A nanobody against bacterial ureidoglycolate lyase

Target, ureidoglycolate lyase: MVFEFVPKKLTKDSFKPFGQVIERDGAERILINQGTTERFHDLANIDIKSNNGFPMISIFRGQPRPEPIKIKMMERHPLGSQAFMPLQNKSYYIVVAEEAAEVGPEDLNIFFATGNQGVNYNRNIWHHPLLVSQKNHEFLVIDRGGLEDNCEEHWFTEKQGFAQLNIK

Starting nanobody, numbered sequentially along the chain: QWQLVESGGGLVQAGGSLRLSCTASGFTDFIIELGWYRQTAGNEREWVANIQSNGVTIYADSVKGRFTISRDNAKNTVYLQMNSLKPEDTAVYYCTAVVFGPSNSQKAYWGQGTPVTVSS

Co-folded model of the target and the binder:
């Protein structure tokens, strides 16, 4: 069975069950440094300390996948959050599902994000690996390092089917 | 096939020292973290220390100031120098490696363990 999705606009409200949207729009803006700097304050809840975790900062460079984009698996990080902030003004896709013991293709929420919007996935939220629309789309990534497993994968079974992005 | 081989365990008197080593081999993926857990009979494993690929070290409160973790990247080996040993340090010590999997997943691997006994 194939589940077709048209990506919806990424907004703080629509993403609230999954985490936070990292963007200037709607943020508390504080003028600091004698008026020379705008601070867009406190955009995401980084959660990486469980089981003696530590923060890692990385840059991911993504390449687009062949169209039509098929979603055949999801992953989650039970020990921490994972934040992505795009480094170029290019759009990309976000695929998430609410925290649950199991996930199927019918449970997915698929968003279209602008290059001005990052995201932070809350702990244990099902998400798909990075999906970009253009070559060499780079992201600043903040996630958890530690000595324990921190990734669960679920590959959809033949009976579950898969999801497919309908991009016009 | 990957391996984590611990050595250096044994019997030592309280106040003494031991140096554990663990050599990682056969990993096809990048090792991001190396470290040590320990386990006493009938209890859950207790984290001891870890060292990141960039050299940063982190210790459990119970061992700070007494244990030192270090890494030899050329030998792909991690060491745990255990000084001022106490009977409470008696445990099986497990080497742990964390690598990136194919989907940027972090996978932990465990050695067979090396027993340490600290007599009073």
């Amino acid at each position: 069975m194939v589940f077709e999705f048209v990506p919806k606009k990424l907004t703080k409200d629509s993403f609230k069950p999954f985490g936070q949207v990292i963007e200037r729009d709607g943020a508390e803006r504080i003028l600091i440094n004698q008026g020379t700097t705008e601070r867009f304050h406190d955009l995401a809840n980084i959660d990486i300390k469980s089981n003696n975790g530590f923060p890692m900062i990385s840059i991911f460079r993504g390449q687009p996948r062949p169209e039509p984009i098929k979603i055949k698996m999801m992953e989650r990080h039970p020990l921490g959050s994972q934040a992505f902030m795009p480094l170029q003004n290019k759009s990309y896709y976000i695929v998430v599902a609410e925290e649950a013991a199991e996930v199927g293709p019918e449970d997915l929420n698929i968003f279209f994000a602008t290059g001005n919007q990052g995201v932070n996935y809350n702990r244990n939220i099902w998400h798909h690996p990075l999906l970009v629309s253009q070559k060499n789309h780079e992201f600043l990534v903040i996630d958890r390092g530690g000595l324990e497993d921190n990734c669960e994968e679920h590959w959809f079974t033949e009976k579950q089917g898969f999801a497919q992005l309908n991009i016009k | 096939q990957w391996q984590l081989v611990e050595s250096g365990g044994g019997l030592v008197q309280a106040g003494g020292s031991l140096r554990l080593s663990c050599t990682a081999s056969g990993f096809t993926d990048f090792i991001i973290e190396l470290g040590w857990y320990r386990q006493t009979a009938g209890n859950e494993r207790e984290w001891v220390a870890n060292i990141q690929s960039n050299g940063v070290t982190i210790y459990a409160d119970s061992v700070k100031g007494r244990f030192t973790i270090s890494r030899d990247n050329a030998k792909n080996t991690v060491y745990l120098q255990m000084n001022s040993l106490k009977p409470e340090d008696t445990a099986v010590y497990y080497c742990t490696a964390v690598v990136f999997g194919p989907s940027n997943s972090q996978k932990a691997y465990w050695g067979q363990g090396t027993p340490v006994t600290v007599s009073s």

All structures and binding effects described here came from computation, not experiment.

1. The first variant changed binder Gln52 to Arg in CDR2. The starting design had no reliably modelled pose, so the glutamine's contacts were unknown. The variant was predicted to bind better and became the incumbent. Arg52 lay against target Phe54, plausibly because its long chain and flat, charged tip suit an aromatic ring.

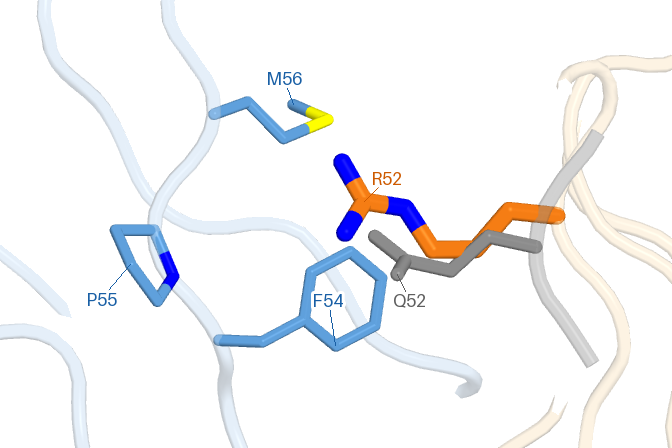
Gln52 to Arg, with the old side chain gray, the new one orange, and target Phe54, Pro55 and Met56 blue. Dashes in these pictures mark polar contacts in a single prediction; the discussion ignores those that don't recur across predictions.

2. In CDR3, Thr96, which rested against target Leu147, was mutated to Trp. The calculation strongly disfavored this variant, and it was dropped. The binder could no longer be placed with confidence, perhaps because the indole was too large for the space beside the leucine.

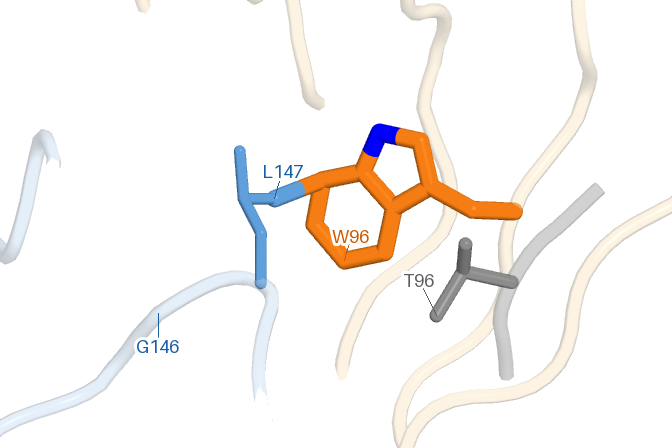
Thr96 to Trp, with target Gly146 and Leu147.

3. The mutation Glu33 to Val altered a CDR1 residue that touched target Phe54. It was expected to enhance affinity and was carried forward with Arg52. Val33 contacted both Phe54 and Leu147 of the target, and a small nonpolar group probably suited these hydrophobic neighbors better than a carboxylate did.

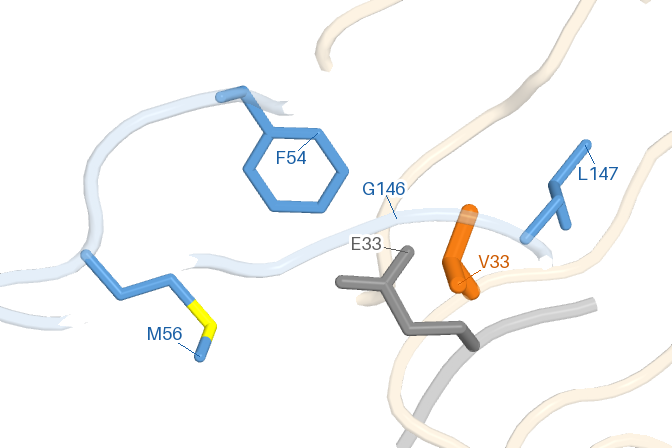
Glu33 to Val, with target Phe54, Met56, Gly146 and Leu147.

4. Gly35 in CDR1, which only grazed target Leu147, was changed to Val. By the model, this variant was less likely to bind, so glycine stayed. Val35 packed against the leucine and some new contacts appeared elsewhere, but binder Tyr37 lost its packing on target Leu147 and its hydrogen bond to target Glu148. The added side chain may have displaced that target loop.

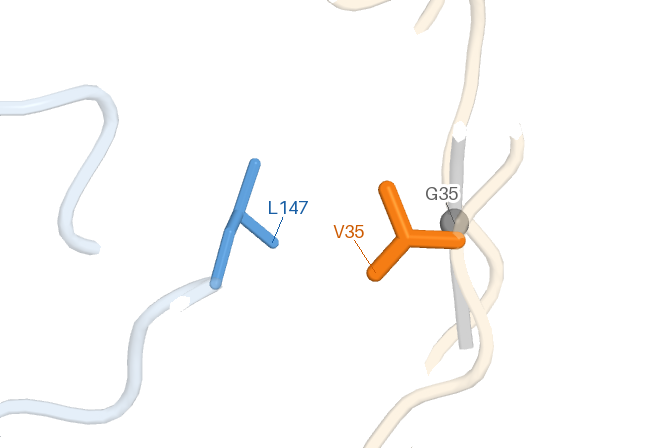
Gly35 to Val, with target Leu147.

5. Binder Arg52, lying against target Phe54, was mutated to Ile. Predicted binding was worse, and arginine was retained. Isoleucine still touched the same ring, so the contacts alone did not explain the difference, though a lost cation–aromatic attraction could have contributed.

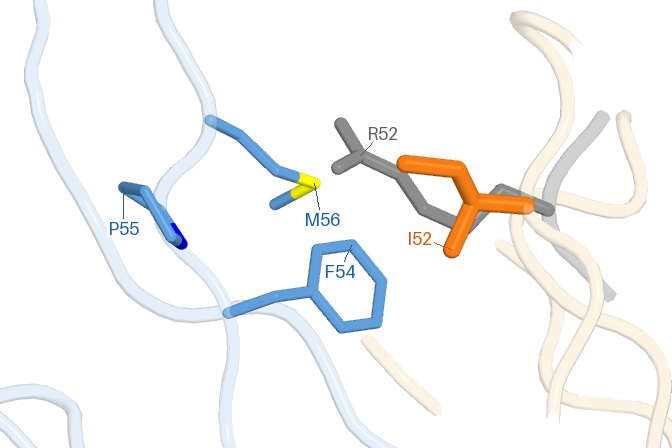
Arg52 to Ile, with target Phe54, Pro55 and Met56.

6. Ala108 to Phe changed a CDR3 residue that touched target Glu148 and hydrogen-bonded through its backbone to target Asp149. The mutation was expected to reduce affinity sharply and was not kept. Phe108 preserved that bond and contacted both acidic residues, but the bond from binder Tyr37 to target Glu148 disappeared. The ring probably crowded the acidic loop.

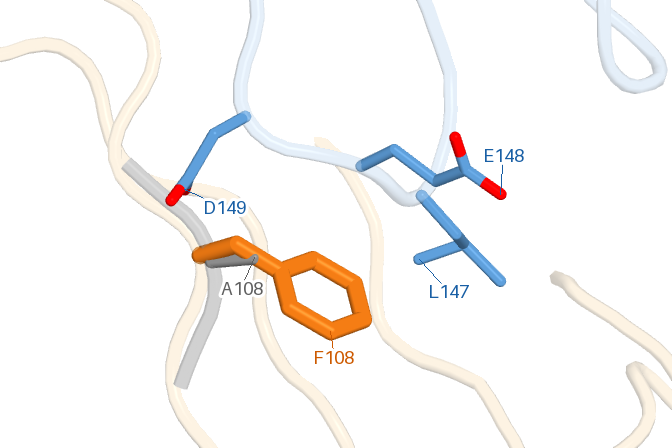
Ala108 to Phe, with target Leu147, Glu148 and Asp149.

7. Ile32 in CDR1, which leaned on target Met56, was shortened to Val. Predicted binding was about the same, and the incumbent stood. Valine scarcely reached the methionine, suggesting that this contact contributed little.

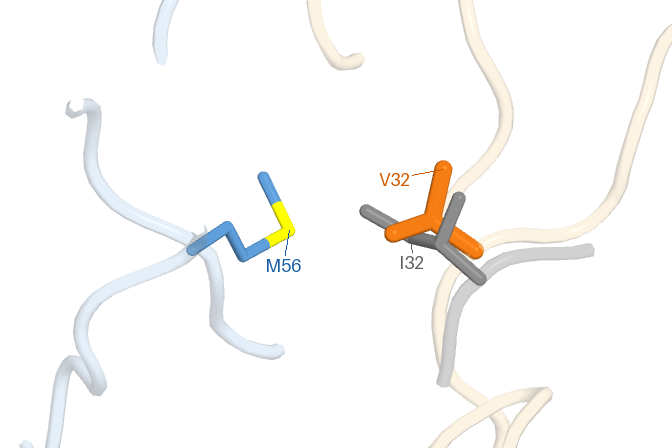
Ile32 to Val, with target Met56.

8. Val98 to Leu lengthened a CDR3 side chain that sat against target Leu147. The calculation disfavored it, leaving valine in place. Leu98 touched the same target residue, so the contacts offered no clear cause; the more compact valine may simply have fitted better.

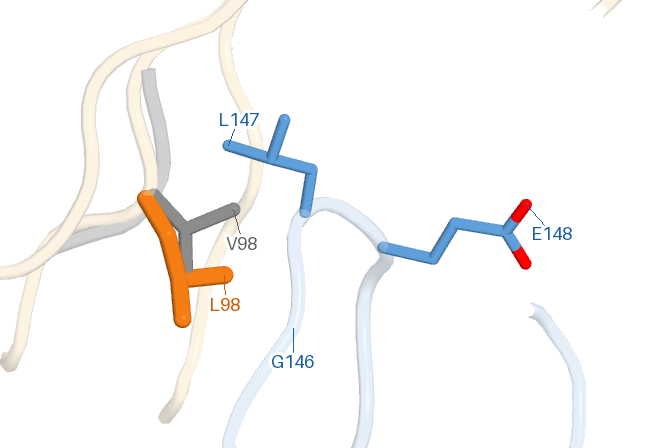
Val98 to Leu, with target Gly146, Leu147 and Glu148.

9. Ile58 in CDR2, which had no consistent contact with the target, was mutated to Met. This variant was predicted to bind far better and became the incumbent. Met58 reached target Phe54, while binder Trp47, Val98 and Phe100 gained contacts with target Leu147, Glu148 and Met56, respectively. The longer, flexible side chain likely completed the packing around the phenylalanine and helped the whole binder settle.

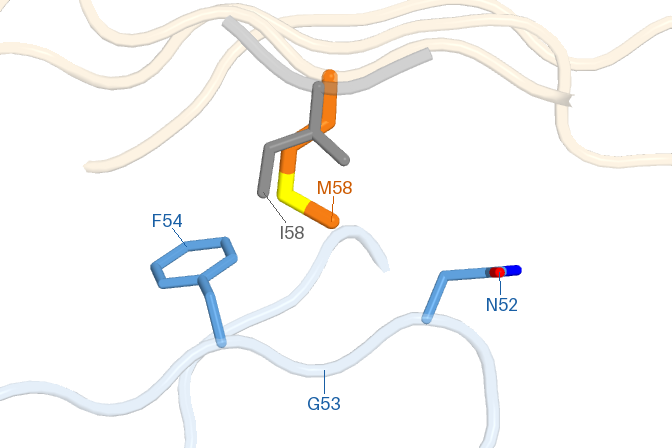
Ile58 to Met, with target Asn52, Gly53 and Phe54.

10. Binder Ala108, now touching target Glu148 and Asp149 and still bonded to the latter through its backbone, was changed to Tyr. The model made this variant much less likely to bind, and it was set aside. Tyr108 touched both residues but lost the backbone bond, and binder Trp47, Thr96 and Val98 each lost a contact with the same loop. As with phenylalanine, an aromatic ring seemed too bulky here.

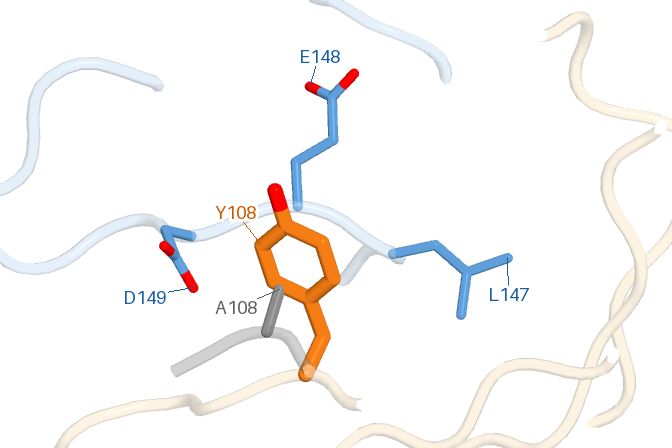
Ala108 to Tyr, with target Leu147, Glu148 and Asp149.

11. Asn50 to Tyr replaced a CDR2 residue in contact with target Leu147. A large loss of affinity was predicted, so asparagine remained. Tyr50 reached target Phe54 as well as Leu147, and binder Asn104 met target Phe60, but binder Met58 came away from the Phe54 ring, and Trp47 and Val98 also lost contacts. The tyrosine may have competed for the space that methionine had filled.

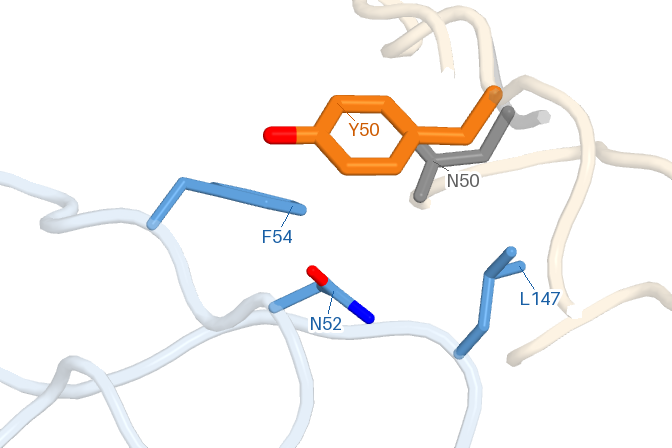
Asn50 to Tyr, with target Asn52, Phe54 and Leu147.

12. Binder Gly35, still just brushing target Leu147, was mutated to Ala. The variant was heavily disfavored by the calculation and was discarded. Alanine likewise made only glancing contact, while binder Tyr37 lost its bond to target Glu148, and Met58 and Thr96 parted from target Phe54 and Leu147, respectively. Even a methyl group appeared to disturb the surrounding fit.

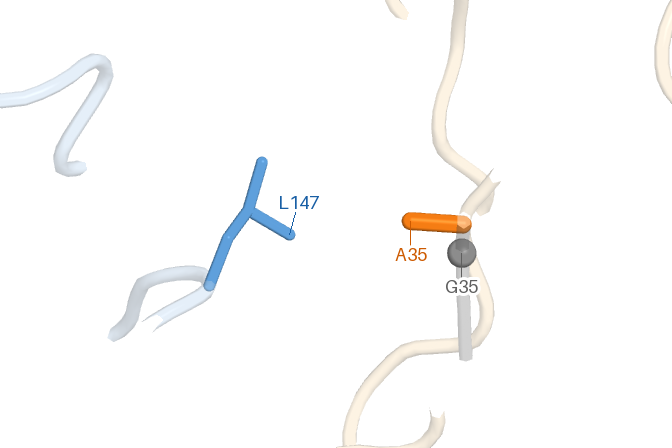
Gly35 to Ala, with target Leu147.

13. Val99 to Thr altered a CDR3 residue with no persistent target contact. Expected affinity was essentially unchanged, and the incumbent was kept. Threonine did not engage the target either, which probably explains why a polar group of similar shape was tolerated.

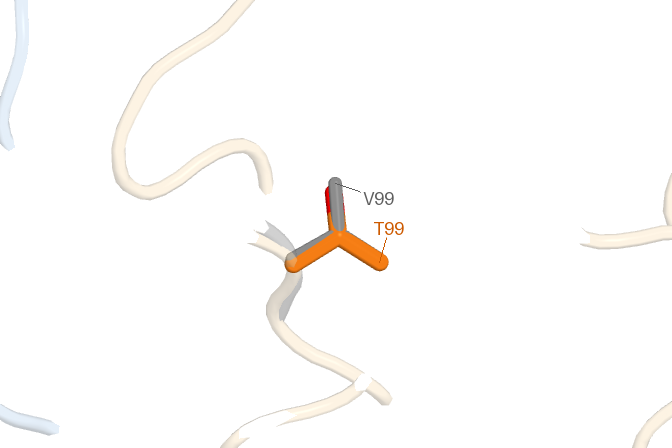
Val99 to Thr, with no target residue near enough to be drawn.

14. Binder Gly35, at the fringe of target Leu147, was changed to Leu. This variant was predicted to bind far worse and went no further. Leu35 hardly touched the target leucine, which gained binder Ala108 and Trp110 as neighbors but lost Val33 and Trp47, and the Tyr37 bond to target Glu148 broke again. Valine had cost less than either alanine or leucine, so the likely problem was having a side chain here at all, more than its size.

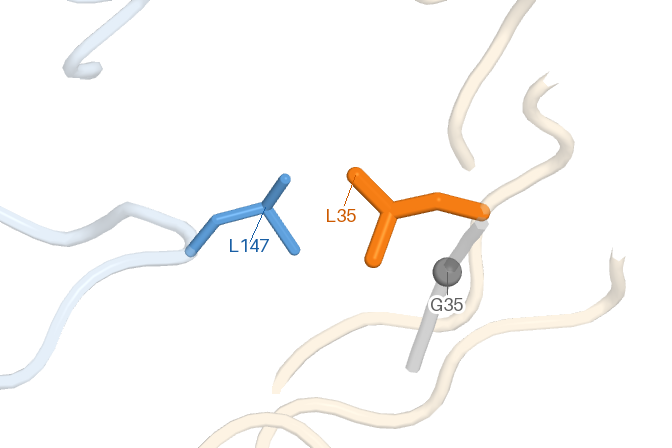
Gly35 to Leu, with target Leu147.

15. Ser105 in CDR3, in faint contact with target Cys151, was mutated to Leu. The calculation showed no clear preference, so serine stayed. Leucine packed more fully against the cysteine, but that extra contact apparently added little.

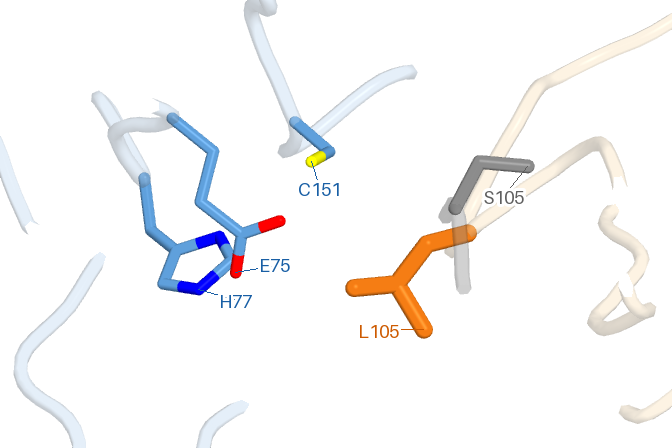
Ser105 to Leu, with target Glu75, His77 and Cys151.

16. Arg52 to Asp reversed the charge of a binder residue resting on target Phe54. The mutation was expected to reduce affinity and was not adopted. Asp52 still touched the ring and binder Asn104 reached target Phe60, but binder Tyr37 lost its bond to target Glu148 and Phe100 left target Met56. Together with the glutamine and isoleucine results, this suggested a preference for a long, positively charged side chain.

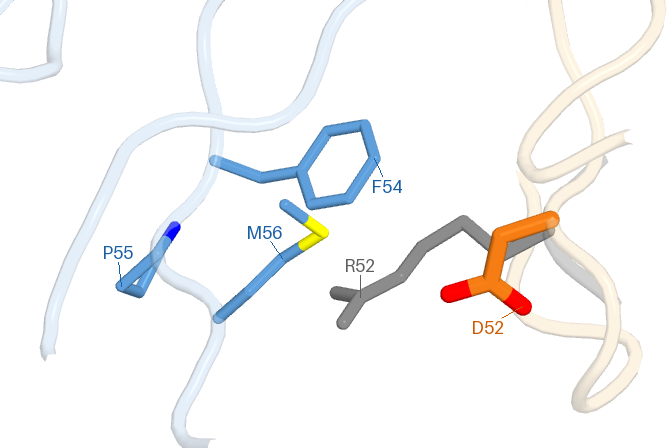
Arg52 to Asp, with target Phe54, Pro55 and Met56.

The best design was variant 9, combining Gln52 to Arg, Glu33 to Val and Ile58 to Met. It had a confidently modelled interface and was predicted to bind far better than the start.

Final sequence: QWQLVESGGGLVQAGGSLRLSCTASGFTDFIIVLGWYRQTAGNEREWVANIRSNGVTMYADSVKGRFTISRDNAKNTVYLQMNSLKPEDTAVYYCTAVVFGPSNSQKAYWGQGTPVTVSS

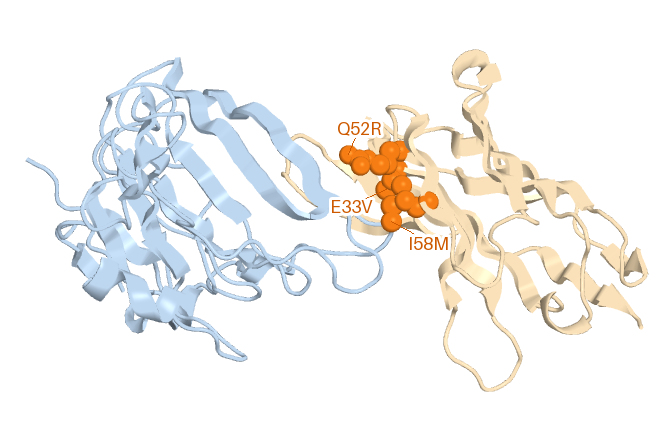
The final complex, with the target pale blue, the binder pale orange, and the changed side chains Val33, Arg52 and Met58 as orange spheres.

Against this target, the predictions favored close packing around two hydrophobic residues, Phe54 and Leu147. Target Phe54 was best served by a small nonpolar side chain at binder position 33, arginine at 52 and a flexible methionine at 58, with binder Phe100 covering target Met56 nearby. Target Leu147 sat among binder Val33, Tyr37, Trp47, Asn50, Thr96 and Val98, where the framework supplied the aromatic rings and compact residues were preferred at 50, 96 and 98.

Hydrogen bonds secured the same stretch of the target in the model. Binder Tyr37 bonded to target Glu148 and the backbone of Leu147, binder Gln106 to the backbones of target Arg144 and Asn150, and the backbone of binder Ala108 to target Asp149. Tyr37 was never mutated, but its bond to the glutamate was lost in several disfavored variants.

The predictions favored keeping glycine at binder position 35 and alanine at 108, and avoiding acidic residues at 33 and 52 and aromatic rings at 50, 96 and 108. The mutations tried at 32, 99 and 105 made little difference. New contacts tended to improve predicted binding only when they left the existing ones intact.